# Mutating an antibody Fv against ribosomal protein bS6

The target is the bacterial small ribosomal subunit protein bS6: MLPIMMRQYELMVVFRPDFDTKQRDEALRKLIGSVKVIEVTDLGKKRLAYPIAKHEEGIYVLAKLEGEALKVGDIEKQARLVPDVIRYLLTATK

The starting antibody has a heavy chain (HC) and a light chain (LC), each numbered sequentially: VH: QVQLVQSGAEVKKPGSSVKVSCRASGGDFDINFISWVRQAPGQGLEWMGGIFISSGTTHYAQKFQGRVTITADASTSTAYMELSSLRSEDTAVYYCARSLGYGFARDGPYATWLDYWGQGTLVTVSS VL: AIRMTQSPSSVSASVGDRVTITCRASQSIIFLLAWYQQKPGKAPKLLIYSASKLQSGVPSRFSGSGSGTDFTLTISSLQPEDFATYYCQQYDSPDGTFGPGTKVDIK

Co-folded model of the target and the binder:
């Protein structure tokens, strides 16, 4: 049996400040597609150092992900379709 | 392994421009975000701006807005930083550096930590 | 803009000493902080990211801690190659603001 190469990622997503938990979960799934979610941590609402899309606050959520290689272009395409995600930070952890 | 190789040292007159290149080799360049950081003699590190090579999307530090232009050539994995209207206080070592991860905001990309650094390019501005 | 401060500005230490360097942000940056080492004439080298995560290839005598506004880099037993200047960097905002640096000198 050939091993499948699994990678781990941390994805921090910043949502517009009035986006509820259900809305955030749906947007996250759209952003990452079928990648397995290991853990989601709500880091809370926080003042932004600079306004992003005219928002001065955002809700920070950290997602730990596992799956086959995540394509950067796929996240960018999905982010254009989900304007309530005002920024994200993708890190390969393993 | 990832390497960042920069163009050589330059001596420039006030009022002129300088363009420094940074070629990335090795590694996976789909996620390359290249930052430019300078360090004046005896001074600390100052982030100038950066570029996401695959899309060409840029972000500049407010201090350098209007004087710095960062571009990239994805086919050669090379980033460029051009600084115009040079003054003597622009004398510094200019580094390019790569982020292992990358960020994106609606208004442009932003740097994370910088895990690979070029060797630096000394730019001396004197009359 | 997020301002970063470091203390002390310099420290004299002997090989084998425990050295602690502090970095403070003007507002919460959660854990979005990195530490760098720079030797004269060389590019900075990443030591710690995400406040406490050790970069691959960095000796385990280096450790980072803290969250929010207050962060610490610790060198548990100083080695001859550790005499350098250390910088923190926040990356909660696009400009990636650096601290002013802490110089660690031989006593």
């Amino acid at each position: 049996m050939l091993p499948i190469m699994m990678r781990q990622y941390e994805l921090m997503v910043v949502f517009r400040p009035d986006f509820d938990t259900k809305q955030r979960d749906e947007a996250l799934r759209k952003l990452i597609g079928s990648v397995k979610v290991i853990e989601v941590t709500d880091l809370g609402k926080k003042r932004l150092a600079y306004p992003i899309a005219k928002h001065e606050e955002g809700i920070y959520v950290l997602a730990k992900l596992e799956g086959e290689a995540l394509k950067v272009g796929d996240i960018e395409k999905q982010a254009r379709l989900v304007p309530d995600v005002i920024r994200y930070l993708l890190t390969a952890t393993k | 392994q990832v390497q960042l190789v920069q163009s050589g040292a330059e001596v420039k007159k006030p009022g002129s421009s300088v363009k420094v290149s940074c070629r990335a080799s090795g590694g996976d360049f789909d996620i390359n975000f290249i930052s430019w950081v300078r360090q004046a003699p005896g001074q600390g590190l100052e982030w100038m701006g950066g570029i996401f090579i695959s899309s060409g999307t840029t972000h500049y530090a407010q201090k350098f807005q209007g004087r710095v232009t960062i571009t990239a050539d994805a086919s050669t994995s090379t980033a460029y930083m051009e600084l115009s209207s040079l003054r003597s206080e622009d004398t510094a070592v200019y580094y390019c550096a790569r982020s292992l991860g990358y960020g994106f905001a609606r208004d442009g990309p932003y740097a994370t930590w910088l895990d690979y650094w070029g060797q630096g390019t000394l730019v001396t501005v004197s009359s | 803009a997020i301002r970063m401060t470091q203390s002390p500005s310099s420290v004299s230490a002997s090989v084998g000493d425990r050295v602690t360097i502090t970095c403070r942000a003007s507002q919460s940056i959660i854990f979005l902080l990195a530490w760098y080492q720079q030797k004269p004439g060389k590019a900075p080298k990443l030591l710690i990211y995400s406040a406490s995560k050790l970069q691959s290839g960095v000796p385990s005598r280096f450790s980072g801690s803290g969250s929010g506004t207050d962060f610490t880099l610790t060198i548990s037993s100083l080695q001859p190659e550790d005499f350098a200047t250390y910088y923190c960097q926040q990356y909660d905002s696009p400009d990636g603001t650096f601290g002013p640096g802490t110089k660690v000198d031989i006593k």

All structures and binding effects described here come from computation, not from experiment.

## HC Tyr102→Trp and HC Thr112→Val

Does binding rise after HC Tyr102→Trp and HC Thr112→Val? No, predicted binding stays about flat.

HC Trp102 keeps the tyrosine's backbone hydrogen bond to target Leu90 and its packing against Val72 and Tyr88, but no longer packs against Leu90. HC Val112 only grazes target Leu89, where the threonine rested. Elsewhere, a salt bridge to target Arg7 appears while other contacts, including a backbone hydrogen bond to Ile86, disappear. The starting antibody remains the working design.

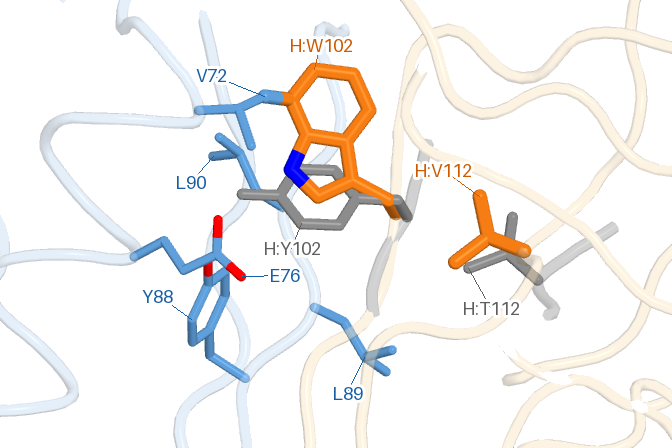
HC Tyr102→Trp and HC Thr112→Val, with old side chains in gray, new ones in orange, and target Val72, Tyr88, Leu89 and Leu90 in blue. Here and below, any dashes link polar atoms that lie close in one sampled model; the text goes by what most predictions agree on, which may be fewer bonds.

## HC Gly101→Ala and LC Ile30→Leu

Can you tell whether HC Gly101→Ala with LC Ile30→Leu improves affinity? Yes, predicted affinity improves.

HC Ala101 adds a methyl group and brushes target Leu89 as well as Leu90 and Thr91. LC Leu30 still lies against target Lys46 and Tyr60 and now reaches Leu43. HC Tyr102 also gains packing and a hydrogen bond with target Glu76, while HC Thr112 loses its packing on Leu89. Alanine may steady the CDR-H3 loop, but this mutant cannot separate the two mutations. Both enter the working design.

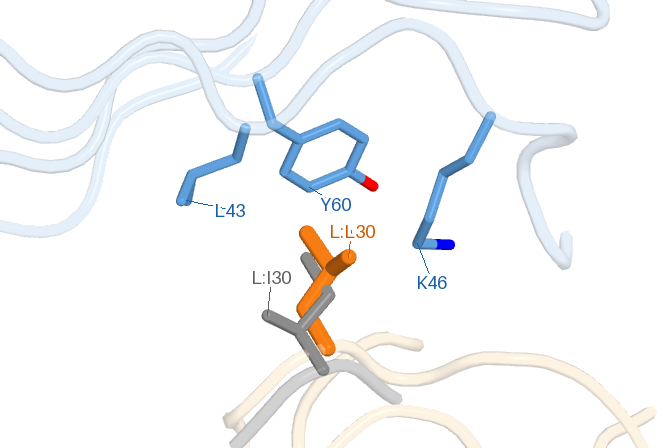
LC Ile30→Leu beside target Leu43, Lys46 and Tyr60.

## LC Asp92→Thr

Is the LC Asp92→Thr mutant a better binder than the working design? No, it is predicted to be a poorer one.

In CDR-L3, LC Asp92 forms salt bridges with target Lys46 and Arg87 and a hydrogen bond with Tyr60. Threonine hydrogen-bonds to Arg87 but gives up those interactions, and the backbone bond from LC Ser28 to target Lys46 goes too. Losing a negative charge between basic residues is the likely cost, and the aspartate stays.

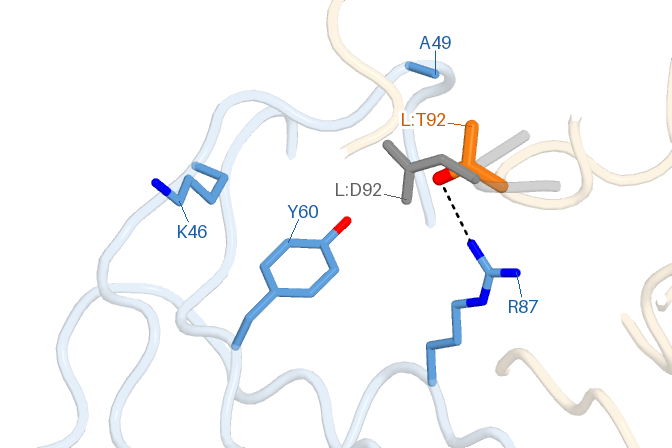
LC Asp92→Thr among target Lys46, Tyr60 and Arg87.

## LC Asp92→Tyr

Does LC Asp92→Tyr reduce affinity? Yes, computed affinity falls sharply.

The tyrosine packs against target Ala49 and Tyr60 and hydrogen-bonds to Tyr60 and the Arg47 backbone. However, the salt bridges vanish, as does the bond from LC Ser28 to target Lys46. A bulky ring apparently cannot replace the charge, even when it finds new contacts. The mutation is dropped.

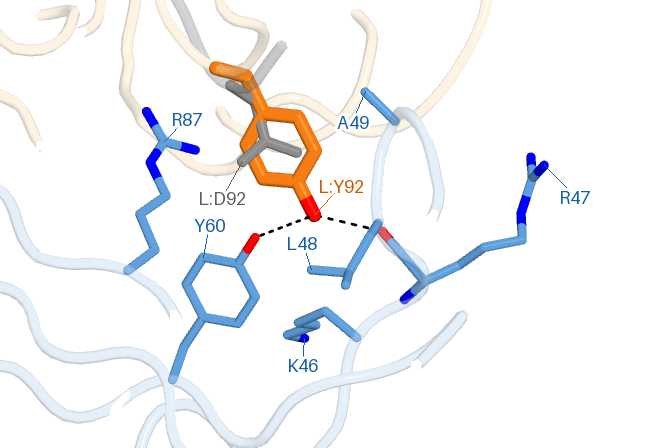
LC Asp92→Tyr with target Lys46, Arg47, Ala49, Tyr60 and Arg87.

## LC Ser28→Thr

What would you predict for complex formation after LC Ser28→Thr? It is predicted to be essentially unaffected.

LC Ser28, in CDR-L1, hydrogen-bonds through its backbone to target Lys46. Threonine, larger by a methyl group, packs against that lysine instead. The exchange seems about even, and the working design keeps serine.

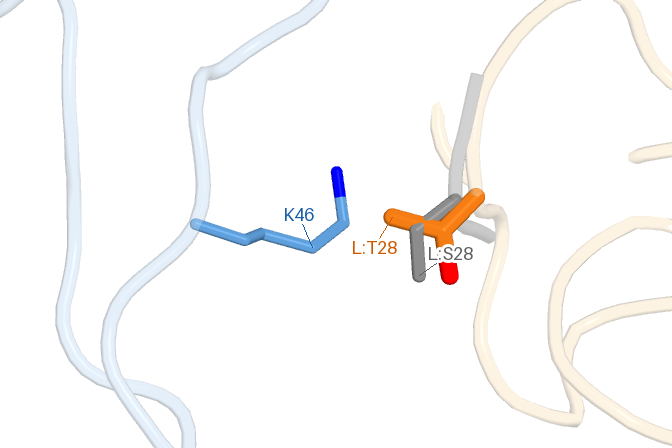
LC Ser28→Thr next to target Lys46.

## LC Leu30→Val

What is the predicted effect of LC Leu30→Val on binding? Neutral.

The shorter valine retains target Lys46 and Tyr60 but loses Leu43, and HC Tyr102 stops packing against target Glu76. This suggests that neither lost contact matters much. Leucine is retained.

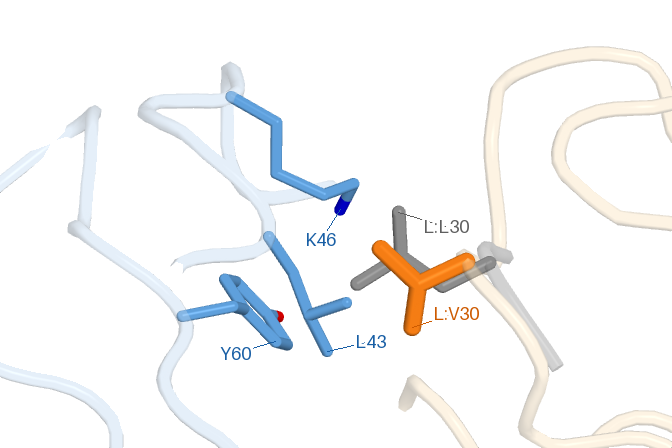
LC Leu30→Val near target Leu43, Lys46 and Tyr60.

## HC Gly103→Asp

Does binding rise after HC Gly103→Asp? Yes, modelled binding rises.

This CDR-H3 glycine only skims target Tyr88 and Leu89. Aspartate packs against Leu89 and forms a salt bridge with target Arg87, which already pairs with LC Asp92. An arginine can engage more than one carboxylate, so the added charge plausibly explains the gain. HC Asp103 joins the working design.

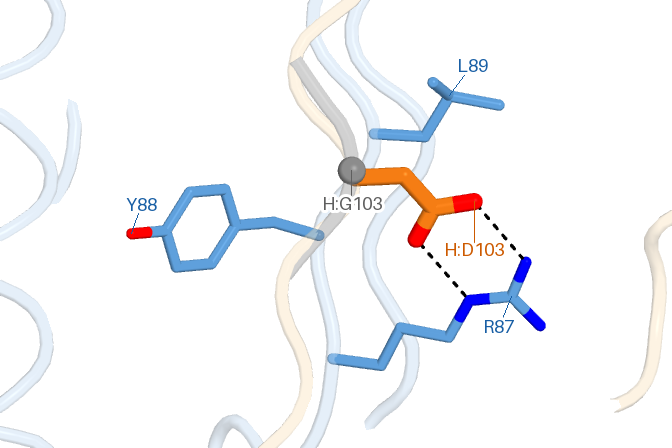
HC Gly103→Asp with target Arg87, Tyr88 and Leu89.

## HC Phe52→Leu

Would you say that HC Phe52→Leu improves affinity? No, predicted affinity is steady.

In the working design, this CDR-H2 phenylalanine has no lasting contact with the target, and leucine merely brushes target Glu76. LC Asp92 loses its backbone bond to target Arg87 at no evident cost. Phenylalanine stays.

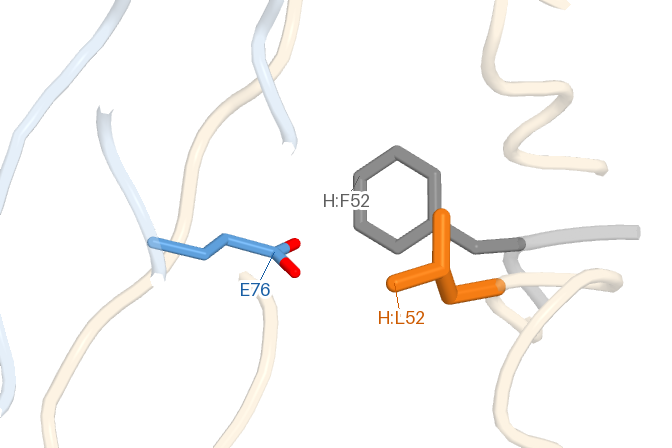
HC Phe52→Leu near target Glu76.

## LC Asp92→Gln

Does LC Asp92→Gln make a better binder than the working design? No, it makes a poorer one in the prediction.

Glutamine hydrogen-bonds to target Tyr60 and Arg87 but cannot form salt bridges, and LC Ser28 again lets go of target Lys46. Since even this polar substitute falls short, charge looks like the important property. The working design is unchanged.

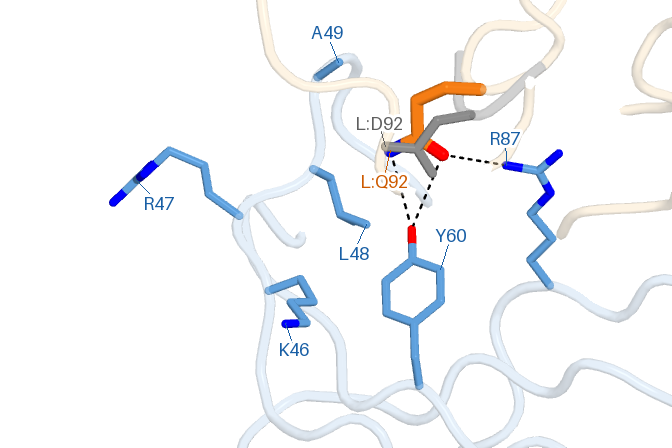
LC Asp92→Gln among target Lys46, Tyr60 and Arg87.

## HC Phe29→Trp and LC Leu32→Phe

Do HC Phe29→Trp and LC Leu32→Phe reduce affinity? Yes, affinity is expected to decrease.

Neither residue at HC position 29 holds a contact with the target. LC Leu32 rests on target Met12, whereas phenylalanine lies against Tyr60 and Arg87, and neighbouring LC Phe31 loses target Leu62. Disturbed hydrophobic packing may be responsible, although an indirect effect of the tryptophan is possible. Neither mutation is kept.

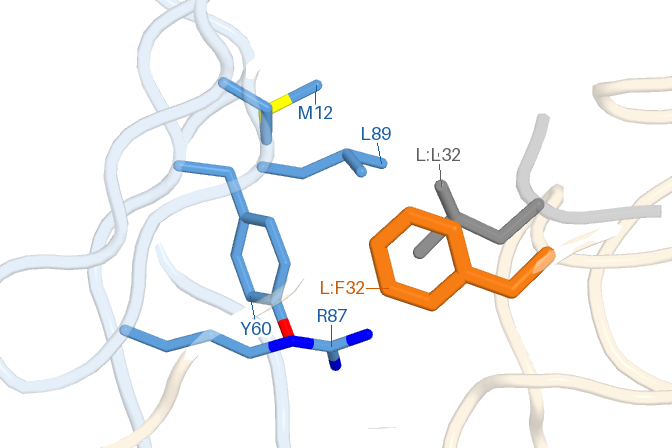
LC Leu32→Phe with target Met12, Tyr60, Arg87 and Leu89.

## HC Phe29→Ser

How should complex formation respond to HC Phe29→Ser? It is predicted to remain much the same.

Like phenylalanine, serine makes no persistent target contact from this CDR-H1 position. That tolerance hints that LC Phe32 causes the previous drop, though shrinking a residue does not test enlarging it. HC Phe29 remains.

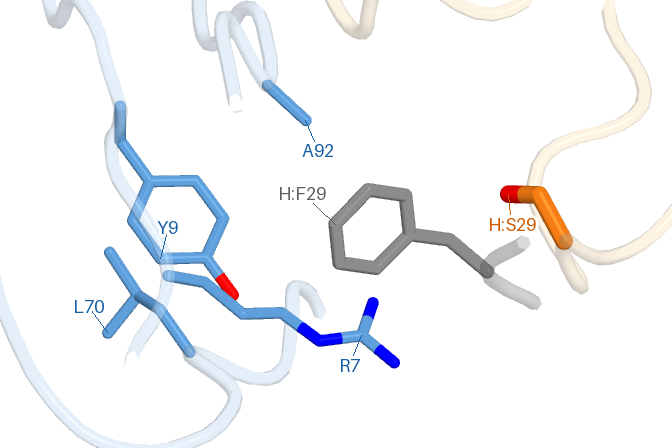
HC Phe29→Ser with target Arg7, Tyr9, Leu70 and Ala92.

## LC Ser28→Val

Which word describes the computed effect of LC Ser28→Val on binding? Neutral.

Valine preserves the hydrogen bond to target Lys46, which comes from the backbone and needs no hydroxyl. The backbone bond from LC Asp92 to target Arg87 is lost, again without apparent penalty. Serine stays in place.

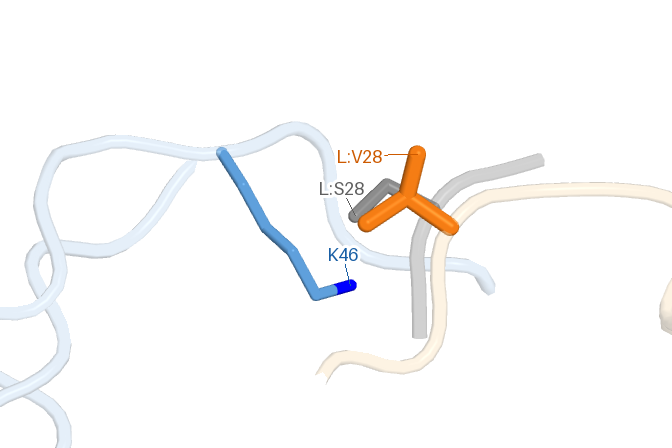
LC Ser28→Val beside target Lys46.

## HC Phe104→Trp

Does binding rise after HC Phe104→Trp? Yes, it is predicted to rise.

HC Phe104 packs against target Tyr88 and pairs with its backbone. Tryptophan keeps these interactions and spreads across target Glu76, Ala79, Ile86 and Arg87, spanning helix and strand. HC Ala105 loses its packing on target Ile52, and HC Arg106 on Ala53 and Pro83, but the broader ring seems to outweigh this. HC Trp104 is carried forward.

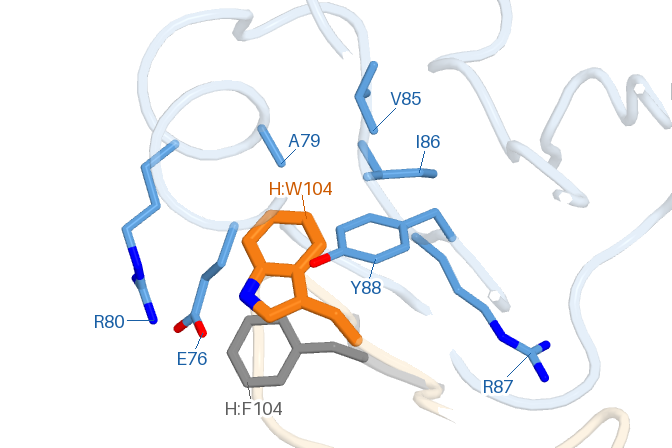
HC Phe104→Trp with target Glu76, Ala79, Ile86, Arg87 and Tyr88.

## LC Phe31→Ile and LC Asp92→Ala

Can you judge whether LC Phe31→Ile with LC Asp92→Ala improves affinity? Predicted affinity drops.

LC Phe31 covers target Met12 and Leu62, whereas isoleucine finds no stable contact. LC Ala92 retains only the backbone bond to target Arg87. New contacts elsewhere, including a salt bridge from HC Asp28 to target Arg7, evidently do not compensate. Either mutation could contribute, and both are discarded.

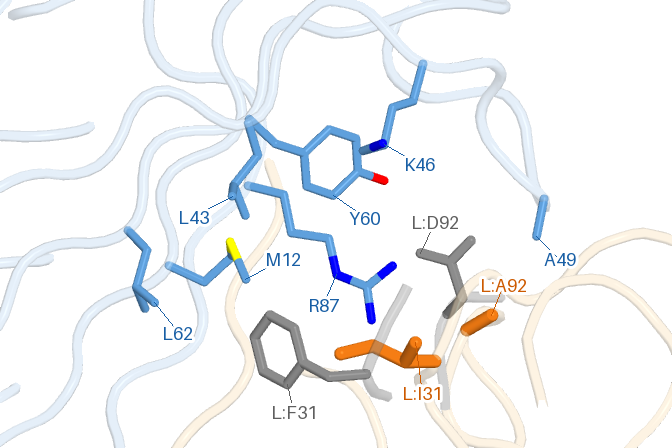
LC Phe31→Ile and LC Asp92→Ala with target Met12, Lys46, Tyr60, Leu62 and Arg87.

## LC Leu30→Ile

Is the LC Leu30→Ile mutant a better binder than the working design? No, the two are predicted to be on par.

Both side chains pack against target Lys46 and Tyr60 here. Restoring the original isoleucine has little effect, which points to HC Ala101 as the source of the earlier paired gain, although the background has since changed. Leucine stays.

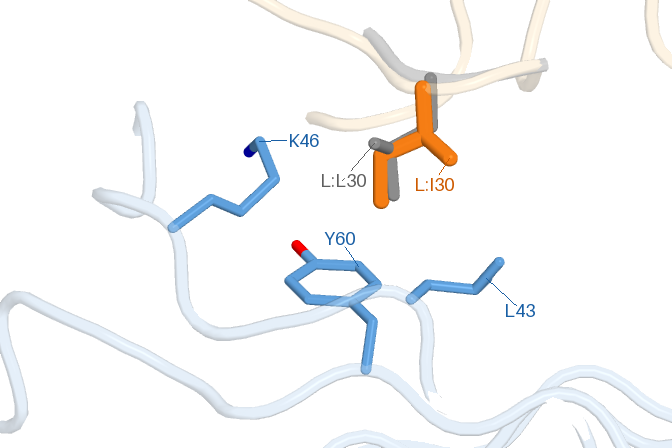
LC Leu30→Ile near target Leu43, Lys46 and Tyr60.

## HC Ala105→Phe and HC Trp113→Asn

Do HC Ala105→Phe and HC Trp113→Asn reduce affinity? Yes, modelled affinity decreases greatly.

HC Phe105 keeps the alanine's contact with target Arg87 and adds Ile52. HC Asn113 loses the tryptophan's packing on target Thr91, although HC Ala101 and LC Tyr49 now pack there. LC Asp92 also loses its hydrogen bond to target Tyr60. Removing the large ring, crowding the Arg87 region, or both could explain the fall. Neither mutation is adopted.

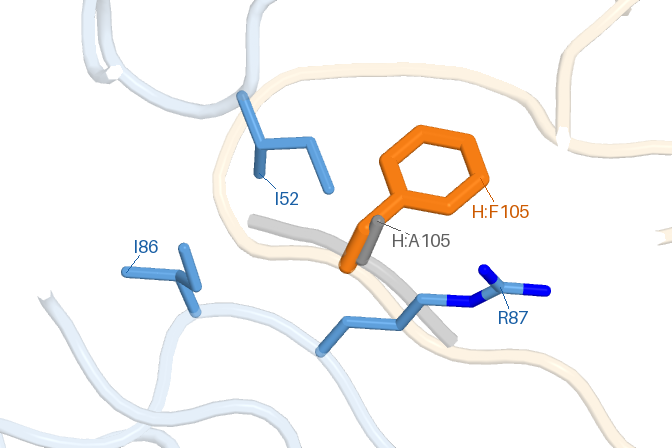
HC Ala105→Phe with target Ile52, Ile86 and Arg87.

## What bS6 wants from a binder

The best design carries HC Gly101→Ala, HC Gly103→Asp, HC Phe104→Trp and LC Ile30→Leu, and is predicted to bind far better than the start: VH: QVQLVQSGAEVKKPGSSVKVSCRASGGDFDINFISWVRQAPGQGLEWMGGIFISSGTTHYAQKFQGRVTITADASTSTAYMELSSLRSEDTAVYYCARSLAYDWARDGPYATWLDYWGQGTLVTVSS VL: AIRMTQSPSSVSASVGDRVTITCRASQSILFLLAWYQQKPGKAPKLLIYSASKLQSGVPSRFSGSGSGTDFTLTISSLQPEDFATYYCQQYDSPDGTFGPGTKVDIK

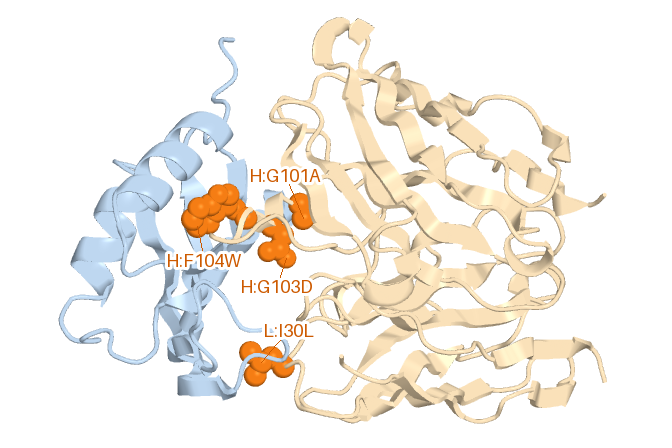
The final complex, with the target in pale blue, the binder in pale orange and the mutated side chains as orange spheres.

The predictions favor negative charge facing the target's basic residues: aspartate at LC 92 for Lys46 and Arg87, and aspartate at HC 103 for Arg87. They also favor a CDR-H3 whose backbone pairs with target Ile86, Tyr88 and Leu90, with an aromatic residue at HC 102, tryptophan at HC 104 and probably alanine at HC 101.

An aliphatic side chain suffices at LC 30, while LC 28 and HC 52 tolerate the substitutions tried, and HC 29 accepts serine. Above all, the predictions argue against an uncharged residue at LC 92. More tentatively, because the evidence comes from paired mutations, they favor keeping LC Phe31 and LC Leu32 on the hydrophobic patch around target Met12, HC Trp113 on target Thr91, and a small residue at HC 105.